# Substitutions in a nanobody against ribonuclease H

The target is ribonuclease H: MKKVSIYTDGACSGNPGDGGWGAILIYGNHEKEVSGFEKDTTNNRMELVAAINALKMLKEPCEVDLYSDSAYLVNGFLQNWVEKWKKNGWKTSNKEEVKNMELWQELDRLSNIHKIRWIKVKGHSDNEYNNRCDKLATDEIKKNSKK

The starting nanobody, numbered sequentially along its chain, is: QVQLVESGGGLVQPGGSLRLSCAASGSIVSTNTMGWYRQAPGKQRELVAHIFALGGTNYADSVKGRFTISRDNAKNTVYLQMNSLKPEDTAVYYCNEVTWSLPPTPGSDVSDSDSWGQGTQVTVSS

Folding the sequences together gives this model.
């Protein structure tokens, strides 16, 4: 399997508000940047969307190191939230549907195609790729909100 | 396998409008990121707009505010509404899935192995 590093970040100018996301995919000396804009969204949704859209760029199963500063995204897998939700029918402790359920289900599906390591990074650190993803996300908001 | 057929091009005067269609033979439109590309004579093919499977869009700066990408999942069709057309929009327009092709090894050069349809010609001239 080919090994790919992926950095993702999401941003939102309100709650709800205009959102942007960015990702950088790295394979050897090759890089691919991808980003997008979404109206009437949340920061947590943009974090999930960034990871999903980045993973969907891969046309074959890969080993993926996925770096995100989102505790929400990363803990879904590192703290086994997704595994628990799959066992209890995607319900919270108060029997309500898990927020962003369809996005989490898609991430679970992608994690069964690719071999993913979920890696928490510190936001606004000296990690240049994470900083570039943040800029991609915020630039999407700036470009699309000035209309 | 899945075939993509572009249509809706033509000759139009500056300031005019056209709507391009991309019909797919499968469910690729609802499950994948789809994009419109264009290639002018002597230039490289460029991505001008794309629409993500989860919603959301991205536009090249040169077309933002003038072009709108949309889709109809029931018809497996992607659209590009082009308004306020300019002579520099003259190109063959193509639709395709937006993906990243990986080389065989990390150190080898990436080659574009994606297949492309015939496209649809858009000509903006008086």

Every structure and binding effect here is predicted from modelled interfaces, not measured.

## The CDR3 loop

The first candidate, Trp100Gln in the binder's CDR3, is predicted to be very unfavorable to binding. Trp100 lies against target Leu25, Ile26, Tyr27, His30, Glu31 and Lys32 on the strands, and against helical Met57, with which it also shares a main-chain hydrogen bond. With glutamine, the nanobody cannot be placed reliably. A smaller, polar side chain is probably a poor match for a site with so much nonpolar surface, and the starting design remains the parent.

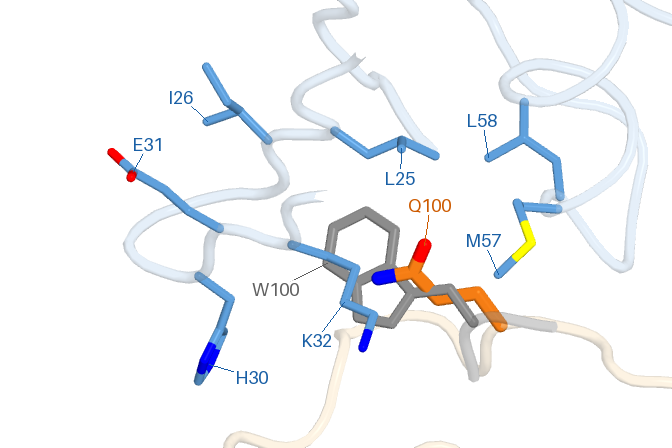
Trp100Gln is shown beside target Leu25, Lys32 and Met57, with the old side chain in gray, the new one in orange and target residues in blue. The close-ups each come from a single predicted structure, whose polar contacts are dashed; the text counts only contacts that most of the models share.

Assuming the binder acquires Pro104Ser, further along CDR3, the complex is expected to be about as stable as before. The proline only grazes target Lys2 and Tyr27, whereas the serine's backbone hydrogen-bonds to Tyr27. Elsewhere, binder Lys64 gains a hydrogen bond to target Asn144, and binder Phe52 loses contact with target Val34. The exchange brings no clear benefit, so the proline stays.

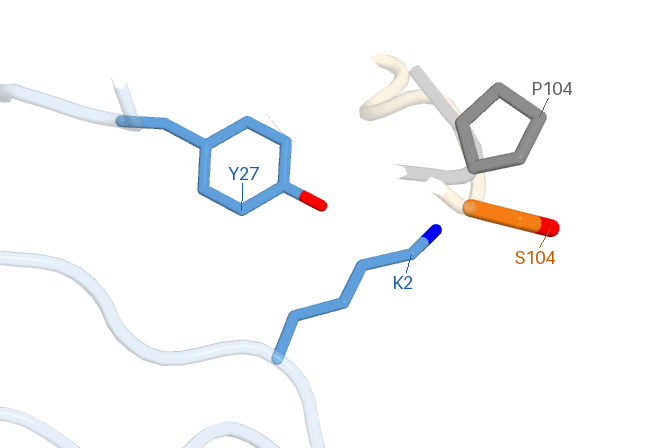
Pro104Ser is shown with target Lys2 and Tyr27.

Predicted affinity for the CDR3 candidate Val98Arg + Trp100Arg goes down sharply. Both original residues rest on target Met57, and without them no dependable binding mode emerges. Two positive charges may be hard to accommodate on a hydrophobic patch flanked by target Lys32 and Lys59, though their effects cannot be separated. Neither is kept.

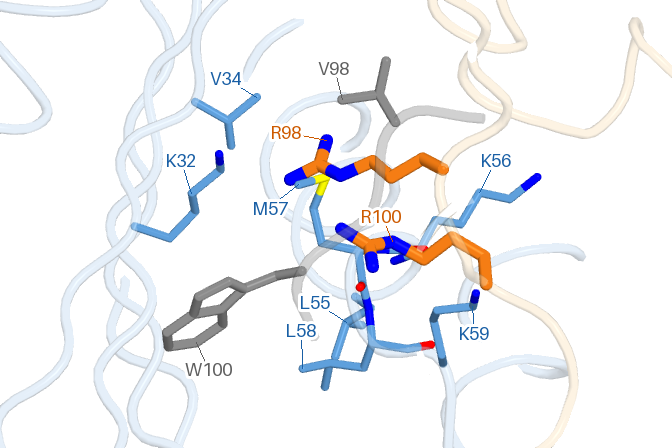
Val98Arg + Trp100Arg is laid onto the parent's pose, near target Lys32, Met57 and Lys59.

## CDR2, CDR1 and the target's helices

With Leu54Phe in CDR2, affinity is predicted to increase. The leucine touches Val49, Ile52 and Leu103 on the target's helices. Phenylalanine keeps Ile52 and Leu103, gives up Val49 and reaches Glu106. Its broad, flat ring plausibly covers this largely nonpolar surface better than the branched leucine does, and this candidate becomes the parent.

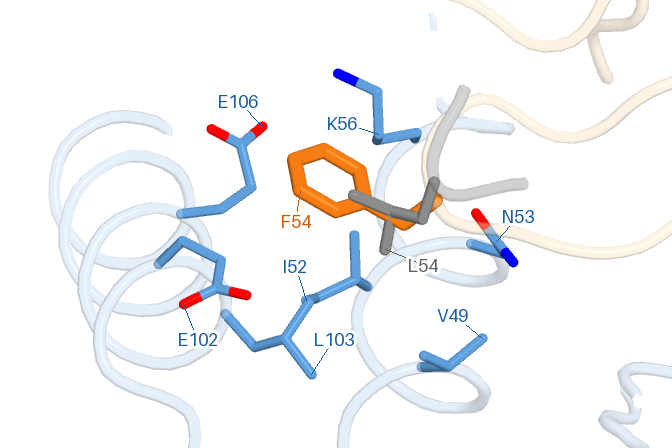
Leu54Phe is shown among target Val49, Ile52, Leu103 and Glu106.

Thr31Ile, placed in the new parent's CDR1, seems inconsequential for predicted binding. Either residue hydrogen-bonds to target Lys56 through its backbone, which may be why the side chain matters so little. The parent keeps its threonine.

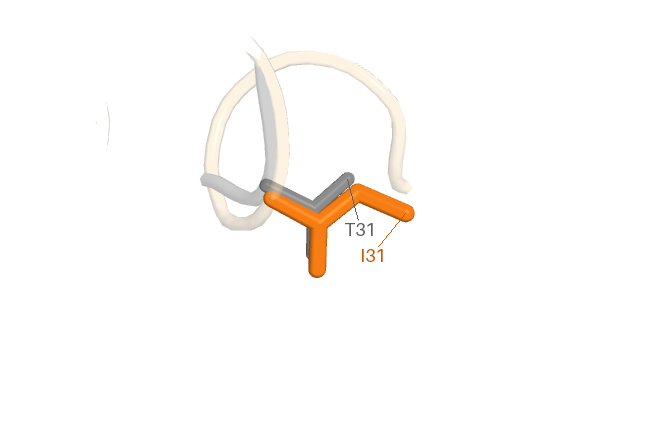
Thr31Ile is shown with no target residue close enough to draw.

## Around the edges of the interface

Assuming the binder acquires Asn58Gln + Pro103Leu, in CDR2 and CDR3 respectively, the modelled complex is much less stable. Asn58 hydrogen-bonds to target Glu140 and to the backbone of target Ser35, while the glutamine here hardly engages either. Leu103 lies against target Val4 and Tyr27 but lacks the hydrogen bonds that the proline's backbone makes to target Lys2 and Tyr27.

The losses extend along the loop: binder Val98 leaves target Met57, and binder Leu102 loses its backbone bond to target Lys2. This candidate alone cannot tell us which substitution is responsible, and the pair is dropped.

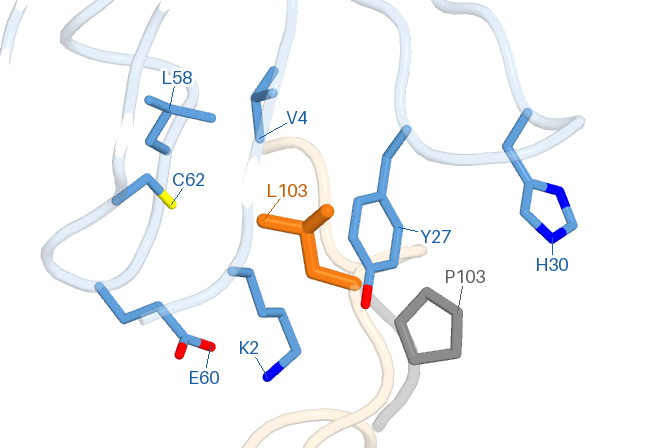
The Pro103Leu part of the pair is shown with target Lys2, Val4 and Tyr27.

Predicted affinity for Ile28Thr stays about the same. Neither residue makes a lasting contact with the target from this CDR1 position. Binder Phe54 picks up a contact with target Glu102, without evident benefit, and the parent is unchanged.

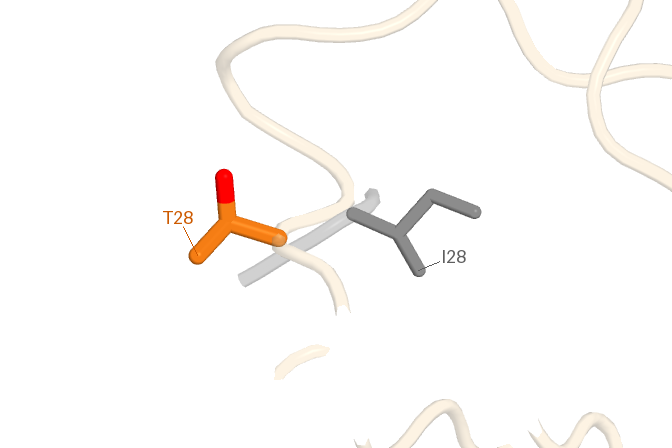
Ile28Thr is shown alone, as no target residue lies near enough to include.

With Pro103Leu by itself, affinity is expected to decrease steeply. The backbone bonds to target Lys2 and Tyr27 disappear again, and the leucine only brushes the tyrosine on which the proline rests. A contact gained between binder Phe54 and target Glu102 does not compensate. Proline restricts the backbone and may hold this turn in position, while leucine apparently offers little in exchange. The substitution is rejected, and it could account for the earlier pair's result by itself.

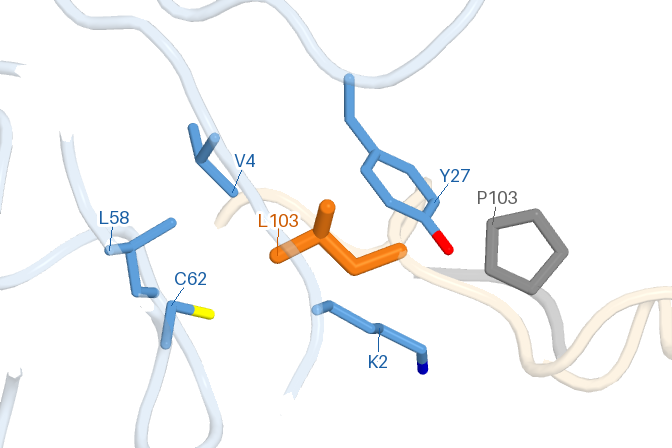
Pro103Leu is shown near target Lys2, Val4 and Tyr27, with the parent laid onto the new pose.

Thr31Ile + Asn58Gln, placed in the parent, appears favorable to binding in the predictions. Ile31 keeps the backbone bond to target Lys56, and Gln58 now hydrogen-bonds to target Ser35 and Glu140. Binder Phe54 also gains contact with target Glu102, and binder Pro103 with target His30.

Since Thr31Ile alone makes no difference in this same parent, glutamine's longer reach is the likelier source of the gain, although it may depend on the pairing. Both substitutions are carried forward.

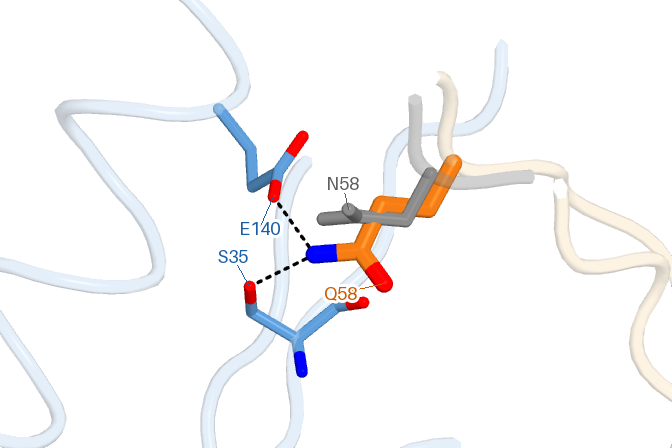
The Asn58Gln part of the pair is shown with target Ser35 and Glu140.

## The site between the strands and target Met57

If the binder acquires Trp100Gly, the complex is predicted to be far less stable. Glycine removes the entire side chain that spans the target's strands and Met57, and no trustworthy pose remains. The likely costs are an empty hydrophobic site and a more flexible loop, so the parent stands.

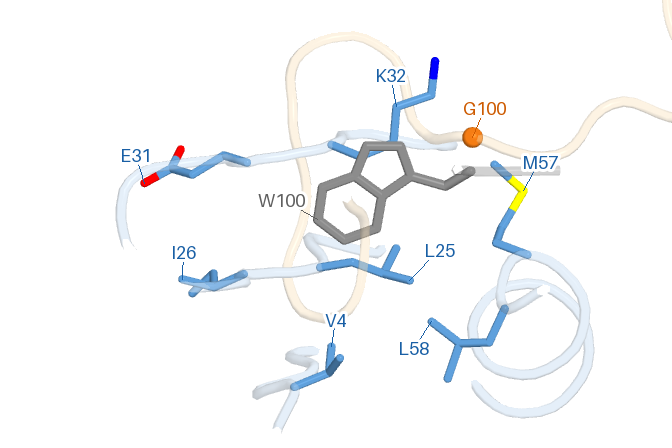
Trp100Gly is laid onto the parent's pose, beside target Leu25, Lys32 and Met57.

Predicted affinity for Trp100Phe goes up. Phenylalanine retains the tryptophan's packing partners and its main-chain bond to target Met57, and adds target Val4. Nearby, binder Leu102 gains target Glu60 as binder Pro103 loses target His30. The site thus seems to suit an aromatic ring without requiring the indole, and the smaller ring may settle in more comfortably. Phe100 joins the parent.

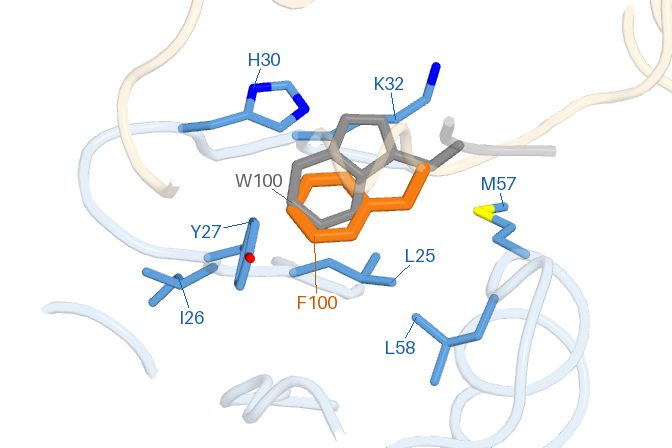
Trp100Phe is shown among target Leu25, Tyr27, Lys32 and Met57.

## Across CDR2 and CDR3

With Gly56Ser + Thr99Arg + Pro103Glu, affinity is expected to increase. In CDR2, Gly56 only skims target Phe37 and Glu38, whereas serine lies against target Trp21 and hydrogen-bonds to it. In CDR3, Arg99 does what threonine does, contacting target Lys59 and bonding through its backbone to target Lys32. Glu103 trades the proline's backbone bonds and its packing against target Tyr27 for a salt bridge with target Lys2.

Elsewhere, binder Val110 gains a backbone bond to target Lys32, binder Phe52 loses target Ser35 and Gly36, and binder Gln58 loses its bond to target Glu140. Proline is evidently replaceable at position 103 in this setting, perhaps because glutamate supplies a charge pairing that leucine cannot. No single substitution can be given the credit, and all three pass into the parent.

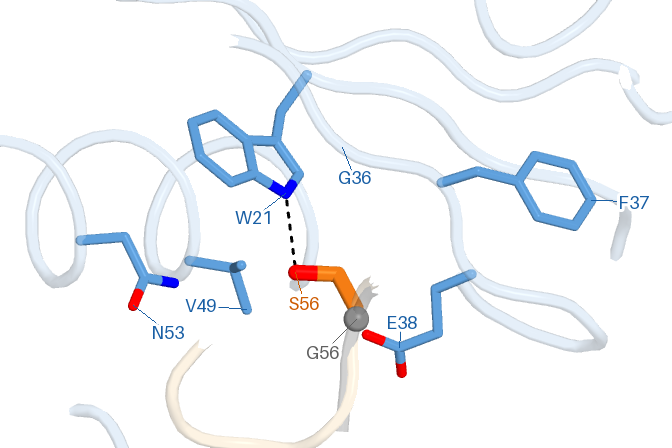
Gly56Ser, one of the three substitutions, is shown with target Trp21, Phe37 and Glu38.

Phe54Tyr + Val98Thr + Phe100Leu looks strongly unfavorable to modelled binding. Tyr54 keeps target Ile52, Leu103 and Glu106, but loses Glu102 and the backbone bond that Phe54 makes to target Arg45 in this parent. Thr98 still touches target Met57. Leu100 preserves the main-chain bond to that methionine, but its packing shrinks to target Leu25 and Lys32.

Binder Glu97 also loses its salt bridge to target Lys59, and binder Val110 exchanges its bond to target Lys32 for contact with Tyr27. Poorer filling at position 100 is a plausible cause, but the other substitutions may contribute. None is retained.

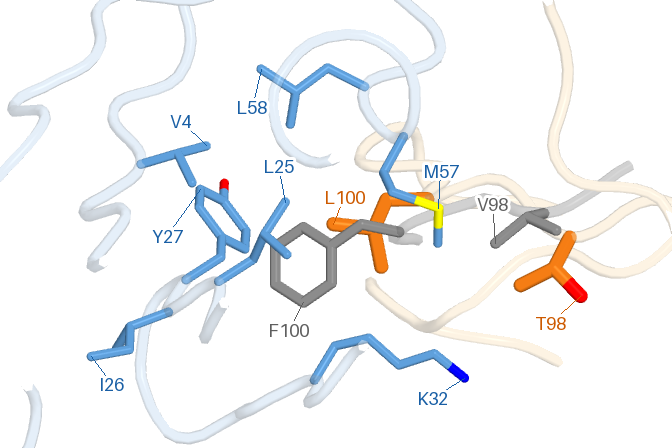
Val98Thr and Phe100Leu are shown with target Leu25, Tyr27, Lys32 and Met57.

Assuming the binder acquires Asn32Ile + Phe52Leu + Ser111Asn, one in each CDR, the computed complex is much less stable. Asn32 and Ser111 have only glancing contacts, with target Lys56 and Lys32 respectively, and their replacements make no persistent ones. Leu52 holds on to target Trp21 and Val34 but no longer reaches Asn53. Binder Gln58 also loses its packing against target Ser35, and binder Val110 its bond to target Lys32. Removing the ring beside Trp21 is the natural suspect, though it is not tested alone, and the parent is kept.

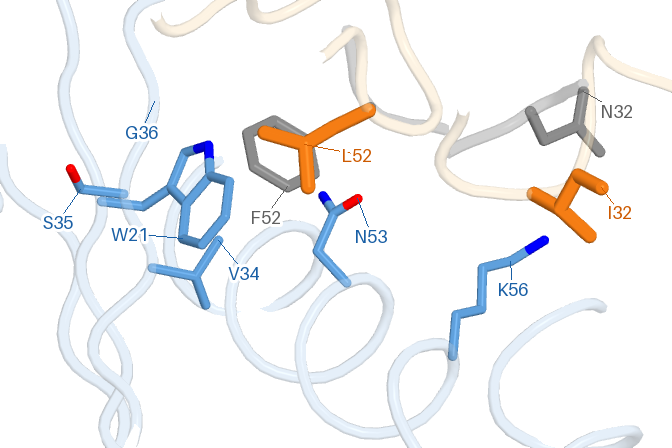
Asn32Ile and Phe52Leu are shown with target Trp21, Val34, Asn53 and Lys56.

Predicted affinity for Phe100Val goes down. Valine still touches target Lys32 and Met57 and keeps the main-chain bond, but it loses the rest of the ring's partners, including target Val4, Leu25, Tyr27 and Leu58. Binder Arg99 gains a hydrogen bond to the backbone of that Leu58, while binder Glu97 loses its salt bridge to target Lys59. A short hydrophobic side chain seems enough to preserve the pose but too small to fill the site, so Phe100 stays.

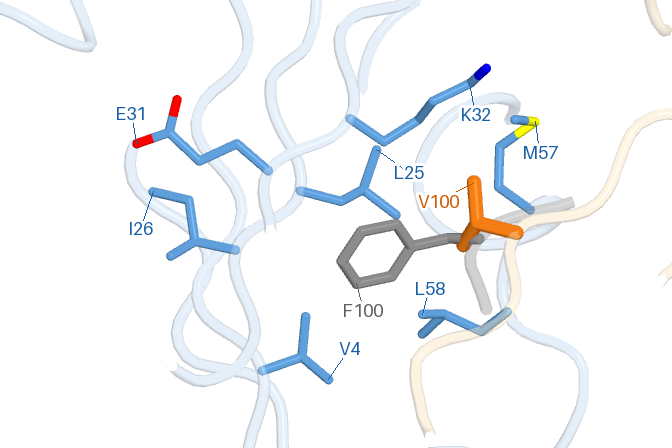
Phe100Val is shown among target Val4, Leu25, Lys32, Met57 and Leu58.

In the event of Phe54His, affinity is predicted to fall a long way. Phe54 rests on target Ile52, Glu102, Leu103 and Glu106, with its backbone bonded to target Arg45. The histidine candidate yields no reliable complex, so there are no new contacts to compare. Imidazole is aromatic but smaller and much more polar, which suggests that hydrophobic character matters more here than simply having a ring. The substitution is discarded.

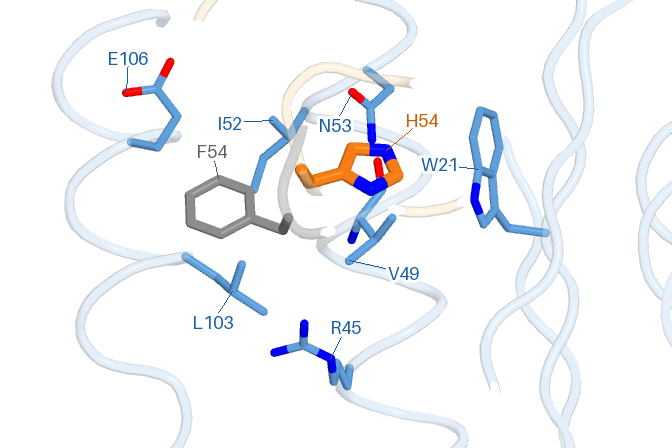
Phe54His is laid onto the parent's pose, near target Arg45, Ile52, Leu103 and Glu106.

## The whole interface

The best design carries Thr31Ile + Leu54Phe + Gly56Ser + Asn58Gln + Thr99Arg + Trp100Phe + Pro103Glu. It is predicted to bind far better than the starting nanobody, and its interface is modelled with confidence.

Its sequence is: QVQLVESGGGLVQPGGSLRLSCAASGSIVSINTMGWYRQAPGKQRELVAHIFAFGSTQYADSVKGRFTISRDNAKNTVYLQMNSLKPEDTAVYYCNEVRFSLEPTPGSDVSDSDSWGQGTQVTVSS

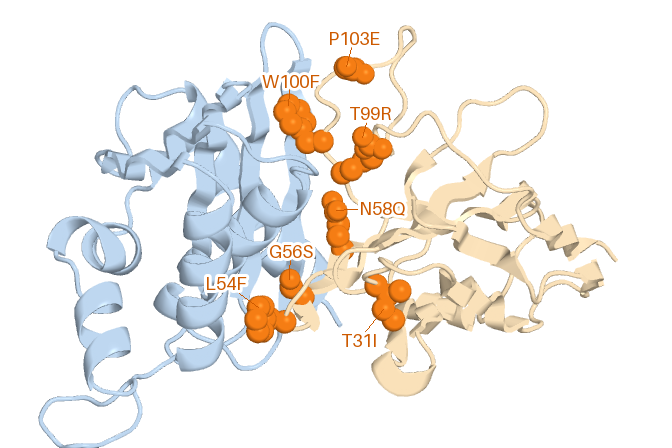
The final complex is shown with the target in pale blue, the binder in pale orange and the side chains that differ from the start as orange spheres.

The predictions favor a binder with hydrophobic anchors in both CDR3 and CDR2. Binder position 100, between the target's strands and Met57, does best with phenylalanine; tryptophan and valine both fall short of it, and glutamine or glycine leaves no reliable pose. Binder position 54, on the target's helices, also prefers phenylalanine, ahead of leucine and far ahead of histidine. Binder Phe52 against target Trp21 and binder Val98 against target Met57 look worth keeping, although that evidence comes only from combined substitutions.

Around these anchors, the favored designs pair polar side chains with specific partners: binder Ser56 with target Trp21, Gln58 with target Ser35, Glu97 with target Lys59 and Glu103 with target Lys2. Their individual contributions remain uncertain. Main-chain hydrogen bonds from binder Thr57 to target Phe37 and from binder residue 100 to target Met57 are present in both the starting and final designs, while the single substitutions at CDR1 positions 28 and 31 make little difference. What the predictions argue against is leucine at binder position 103, a polar ring at 54, and small, polar or positively charged side chains at 100.